# Editing a minibinder against a DUF4164 domain-containing protein

The target is a DUF4164 domain-containing protein from Erythrobacteraceae.

Target sequence: MSAARIEQAMTRLNAAMERIDAARAEIEQRGGDSADERANDAGGSQRVMALVNAHEKLREEVADTIGQIDSLIEELEA

Starting binder sequence: SNSPKEKKKEKKKKKKKKKKLKKRKKELEEVLEEANKGFNSAENLEEANEKDEKAEEKAEKIYEKIKEIL

Folding the sequences together gives this model.
Amino acid sequence: MSAARIEQAMTRLNAAMERIDAARAEIEQRGGDSADERANDAGGSQRVMALVNAHEKLREEVADTIGQIDSLIEELEA
Amino acid sequence: SNSPKEKKKEKKKKKKKKKKLKKRKKELEEVLEEANKGFNSAENLEEANEKDEKAEEKAEKIYEKIKEIL
């Protein structure tokens, strides 16, 4: 049971990492060198929000994985 | 009742697995703390992206190591 919960938490963590990869790819696709475009300013704000959201999701899933590992450790101590 | 050797061997295996899990947990806690501090201190998008990239790389390595334990 605890191993299955850890695998579920790790699946969510992997999905969070994929979201960060997507946000990073969007930033790199813009080139980073040129930021003086009004349409890109609106797109830049969306990319910043995507990165922030992905970061927050990563933190949530890492914390969840830590909690599941704690549960497994307690099971092993019993 | 089990033999003393079998009980000791099984206890040793659980202790070794527990130790590995505690190490991975500690590493994940460091990733979480590092991500919080790095992202909160970032002054621009490039710096924030770099901090998240480092956190993701560490998390991915730990993820693979946990799979080996399970």

All structures and effects on binding are computed rather than measured, and reflect how a structure prediction model judges the interface.

## 1. N49Q/I66L

Predicted affinity rises with N49Q/I66L, both in the binder's second helix. N49 lies against target R24, whereas the longer glutamine meets target I27 and L51. Leucine at 66 keeps the contact with target M10 and adds target I69, and binder F39 picks up target L51. Broader hydrophobic contact may explain the gain, though neither edit can be credited alone. Both are carried forward.

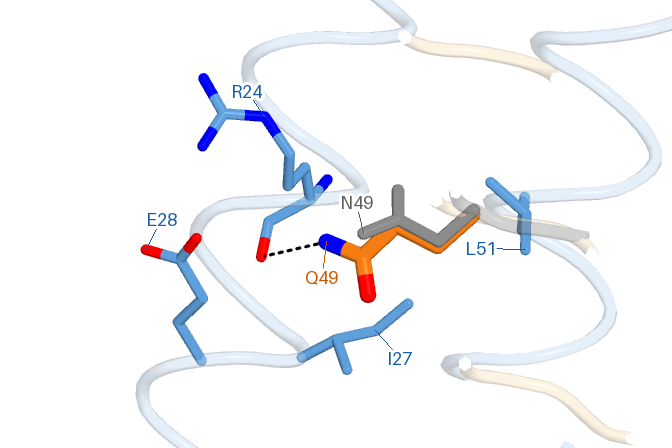
N49Q, with the old side chain in gray, the new one in orange, and target R24, I27, E28 and L51 in blue. Dashes in these pictures mark polar contacts in a single prediction; a bond that most other predictions lack is treated as absent in the text.

## 2. K14R

K14R, in the first helix, leaves predicted affinity about level with the best design so far. The lysine rests against target L76, while arginine only grazes target E75, L76 and A78. The charge is preserved and no salt bridge forms with E75, so the swap seems to offer little. K14 stays.

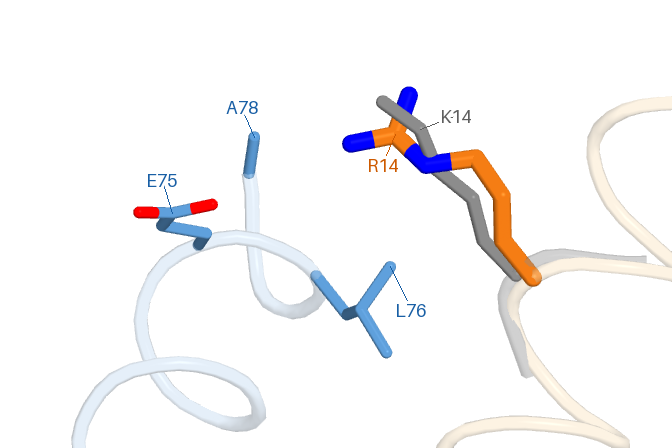
K14R with target E75, L76 and A78.

## 3. K8A

K8A makes no appreciable difference to predicted affinity. The position lies early in the first helix, where neither lysine nor alanine keeps a contact with the target. The edit is set aside.

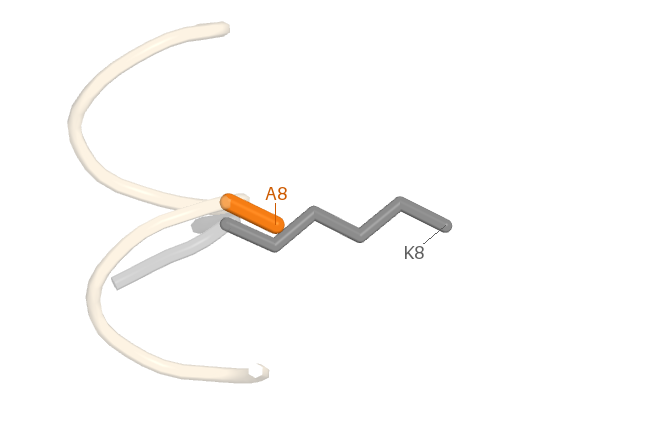
K8A, with no target residue close enough to draw.

## 4. N36D

With N36D, in the first helix, predicted affinity is essentially unchanged. Asparagine already touches target R59, and the negatively charged aspartate adds a salt bridge to it. Elsewhere, binder K22 loses its salt bridge to target E77 and binder E60 leaves target M17, which may cancel the benefit. The edit is not adopted here.

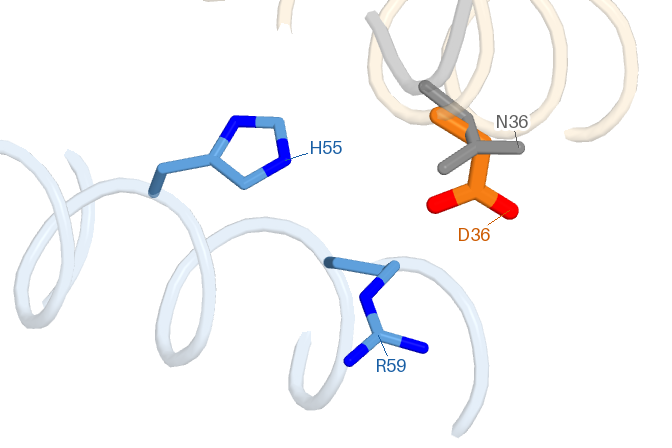
N36D with target H55 and R59.

## 5. A59D

A59D, in the second helix, is expected to hurt binding. The alanine just brushes target M17, whereas aspartate finds no lasting partner and the binder shifts. Binder L28, V31 and A35 take up new contacts, while binder K17, K22 and E29 lose their links to target L76, E77 and I66, respectively. A charge is probably unwelcome so near a hydrophobic surface, and aspartate also favors helices less than alanine does. A59 is retained.

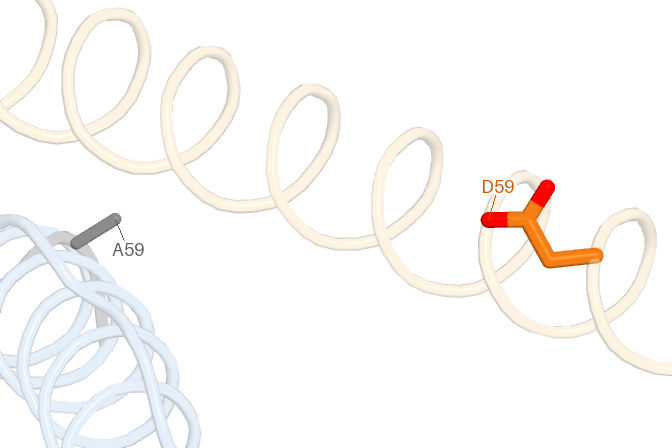
A59D, with the old binder laid onto the new pose and no target residue close enough to draw.

## 6. E68K

Predicted affinity holds steady with E68K. Neither side chain engages the target from this spot near the end of the second helix, which likely explains why a charge reversal is tolerated. E68 stays.

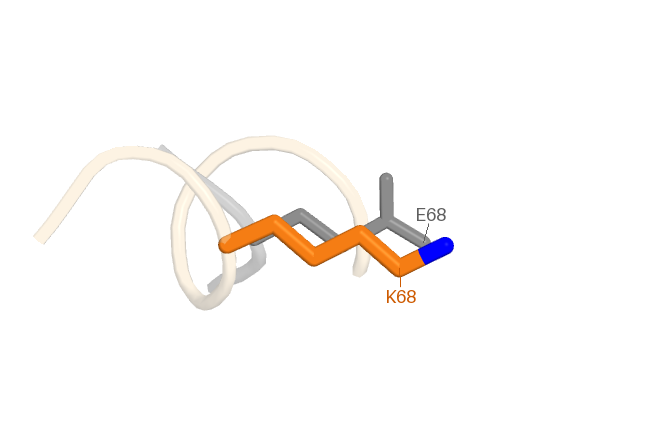
E68K, with no target residue near enough to show.

## 7. L21F

L21F, in the first helix, is expected neither to help nor to hurt. Leucine sits against a hydrophobic patch formed by target I69, L72 and I73. Phenylalanine keeps these contacts and also reaches target I6. The patch appears to have room for a ring but to be served just as well by leucine, which is kept.

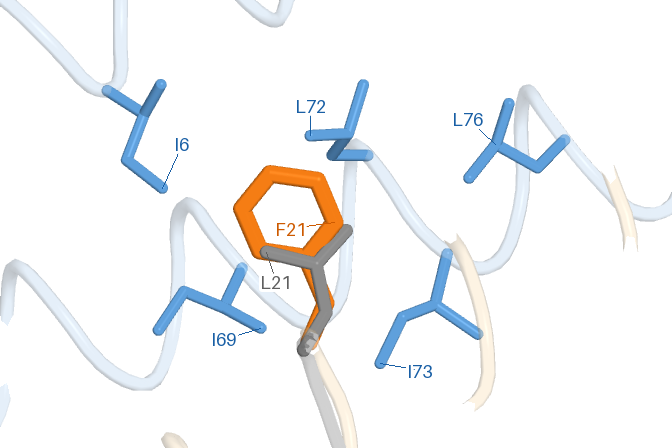
L21F with target I6, I69, L72, I73 and L76.

## 8. F39S

Predicted affinity falls with F39S. Late in the first helix, the phenylalanine covers target L51, V52 and H55, while the small, polar serine only skims target R59. The binder moves: its L45 and Q49 leave target I27, and its L70 meets target L13 and M17. This suggests that the ring anchors its end of the binder. F39 stays.

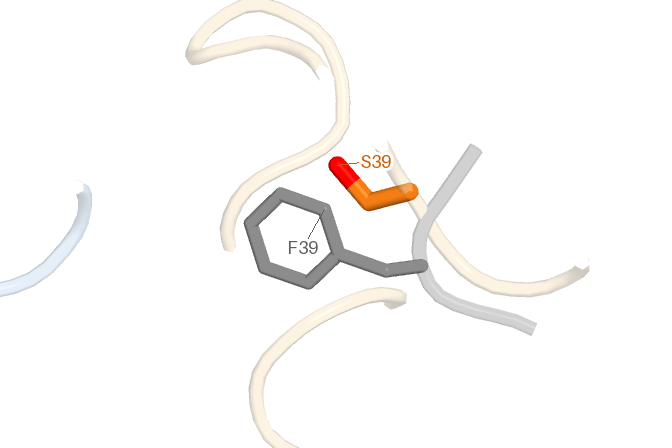
F39S, with the old binder overlaid on the new pose and no target residue close enough to draw.

## 9. A59E/L66P

A59E/L66P, in the second helix, is a predicted loss. Glutamate gives up alanine's light touch on target M17, and proline loses leucine's contacts with target M10 and I69. The binder shifts, trading contacts much as it does with A59D, so a negative charge at 59 may again be at work. Proline also tends to break helices, and this design cannot separate the two effects. Both edits are dropped.

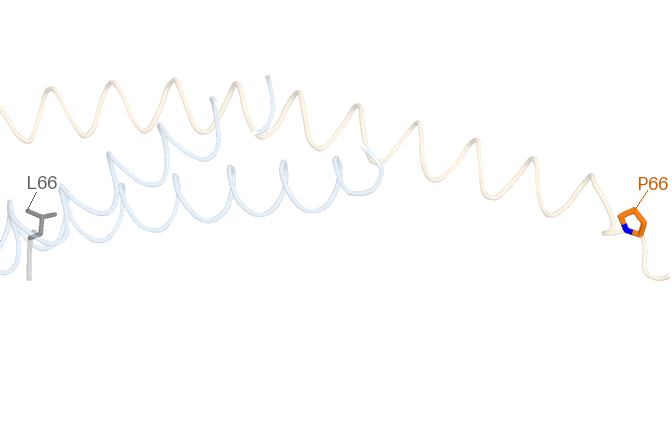
L66P, with the old binder laid onto the new pose and no target residue near enough to show.

## 10. K14M/D52I

Predicted affinity is lower with K14M/D52I. Methionine at 14 touches target L76, as lysine does. In the second helix, isoleucine at 52 keeps aspartate's contacts with target I20, L51 and H55 but cannot make its hydrogen bond to H55. Binder F39 also loses target L51, and binder L45 and Q49 lose target I27. The missing hydrogen bond is a plausible cause, although neither edit is tested alone. Neither is kept.

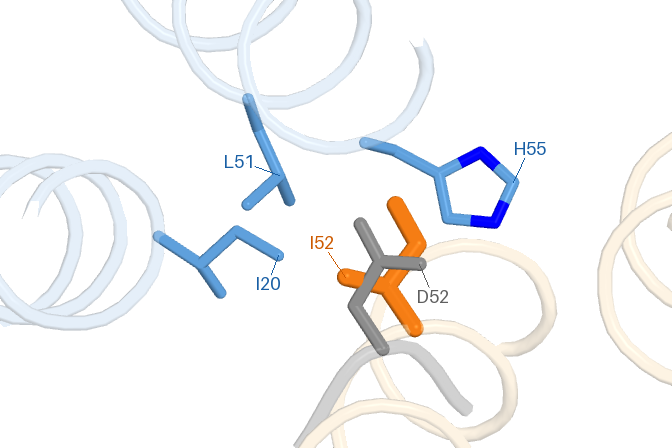
D52I with target I20, L51 and H55.

## 11. S41G

S41G brings a predicted gain. Neither residue holds a contact with the target, but nearby binder A35, L45 and A48 gain contacts with target H55, R47 and L51, respectively. Position 41 lies at the end of the first helix, so glycine's backbone freedom may ease the turn and let its neighbors settle against the target. The edit joins the best design so far.

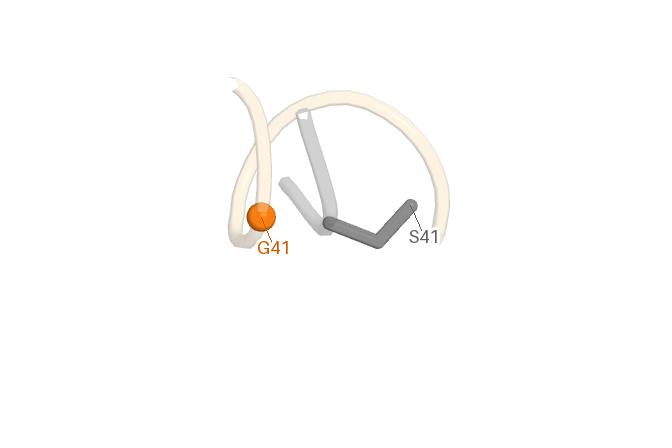
S41G, with the old binder overlaid on the new pose and no target residue close enough to draw.

## 12. K8A

K8A, now on the design carrying G41, again leaves predicted affinity about the same. As before, neither lysine nor alanine has a stable partner on the target. The best design so far is unchanged.

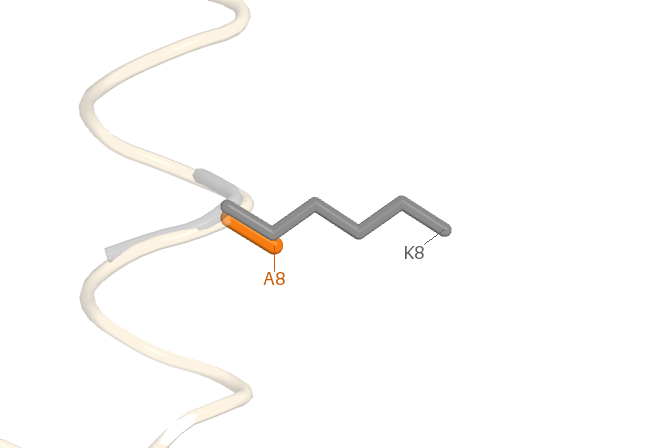
K8A, with no target residue near enough to show.

## 13. K17M

K17M, in the first helix, is expected to help. Lysine contacts target L76, while methionine spans both L76 and target M10. A flexible, uncharged side chain probably suits these hydrophobic residues better. The pose also shifts: binder L32 gains target V62 and binder E56 gains packing against target R24, while binder L28 leaves target T65 and binder A35 leaves target H55 and R59. The benefit may therefore not be purely local. The edit is carried forward.

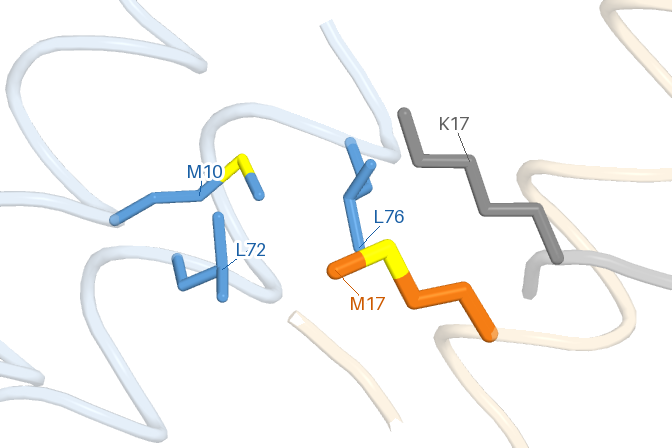
K17M with target M10, L72 and L76.

## 14. F39Q

Predicted affinity falls sharply with F39Q. Glutamine stays against target H55, touches target E56 and hydrogen-bonds to target R59, but it abandons target L51 and V52. The binder shifts, its L21 and L28 meeting target M10 and M17 as its K22 and E29 leave target I73 and I66. Both serine and glutamine fare poorly here, which points to a need for hydrophobic bulk that a hydrogen bond does not replace. F39 is retained.

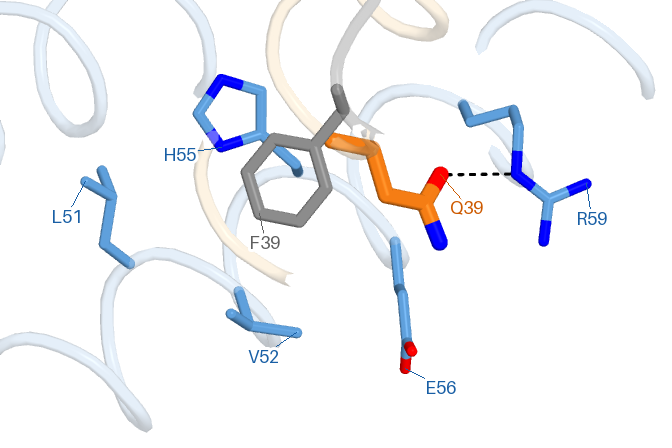
F39Q with target L51, V52, H55, E56 and R59.

## 15. K8A/N36D

Predicted affinity is higher with K8A/N36D. Position 8 still has no lasting contact with the target. Aspartate at 36 keeps asparagine's contact with target R59 and adds both a salt bridge to it and a hydrogen bond to target H55. Binder L32 gains target I66 as binder E29 loses it.

Each edit is neutral alone on an earlier design. The contacts suggest that D36 fits better in the shifted pose, since its hydrogen bond to H55 is absent in design 4, but a contribution from K8A cannot be excluded. Both edits are kept.

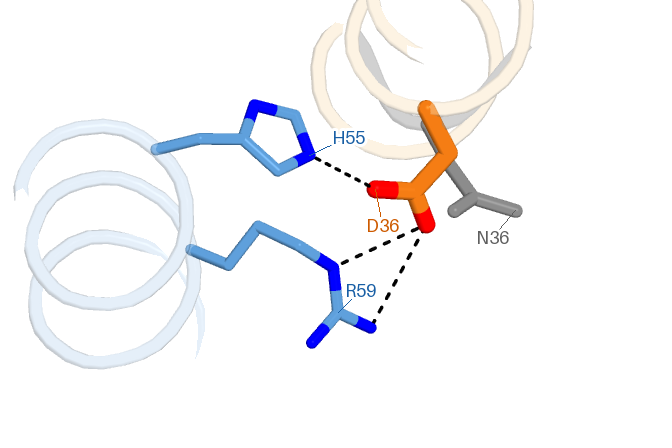
N36D with target H55 and R59.

## 16. L21V/K25R

L21V/K25R, in the first helix, is a large predicted loss. Valine still touches target I69, L72 and I73, and arginine keeps lysine's contacts with target I66, I69 and D70, including the salt bridge. These unchanged partners do not explain the outcome. Farther off, binder M17 loses target M10, binder L32 loses target I66, and binder D36 loses its hydrogen bond to target H55, although other contacts form. The shorter, branched valine may fill the patch less well, or the bulkier arginine may nudge the helix. Neither edit is kept.

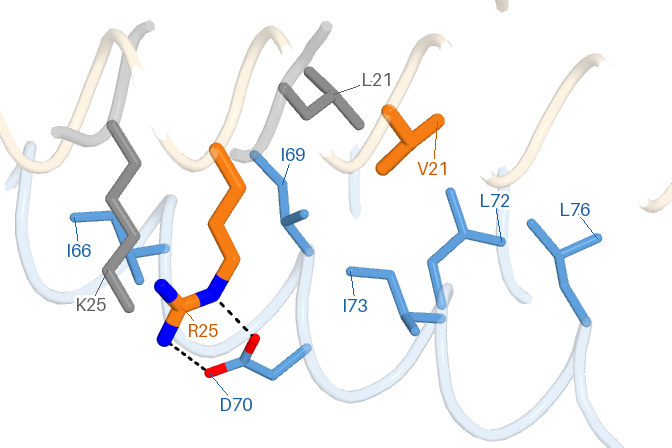
L21V/K25R with target I66, I69, D70, L72, I73 and L76.

## The best design

Design 15 is the best overall. It carries K8A/K17M/N36D/S41G/N49Q/I66L, its interface is modelled with confidence, and its predicted affinity is far higher than that of the starting binder.

Final sequence: SNSPKEKAKEKKKKKKMKKKLKKRKKELEEVLEEADKGFNGAENLEEAQEKDEKAEEKAEKIYEKLKEIL

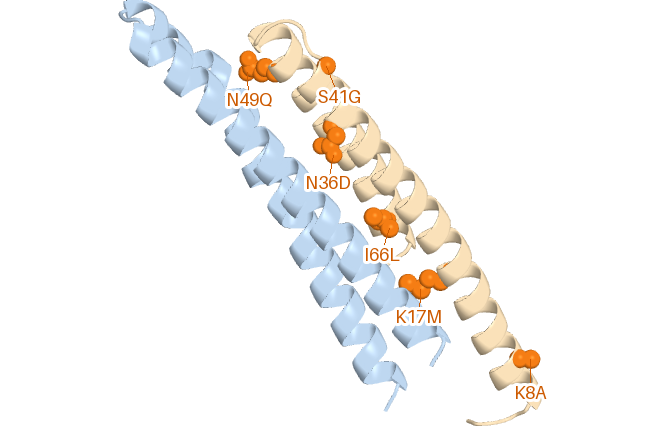
The final complex, with the target in pale blue, the binder in pale orange and the side chains that differ from the start as orange spheres.

## What this target wants from a binder

The predictions favor a hydrophobic stripe along the binder's first helix. Binder M17 bridges target M10 and L76, binder L21 covers target I69, L72 and I73, and binder L28 and L32 meet target V62 and I66. Position 21 accepts leucine or phenylalanine. The clearest preference is at binder position 39, where a large hydrophobic ring lies against target L51, V52 and H55. On the second helix, binder Q49 hydrogen-bonds to target R47 and the backbone of target I27, while binder Y63 and L66 cover target M17.

Charged side chains are favored where they have a partner: binder K25 with target D70, binder D36 with target R59 and H55, and binder D52 with target H55. Glycine is preferred to serine at binder position 41, and the single edits at 8, 14 and 68 change little.

The predictions argue against polar residues at binder position 39 and a negative charge at 59. L66P, K14M, D52I, L21V and K25R also call for caution, though each appears only as half of a pair with lower predicted affinity.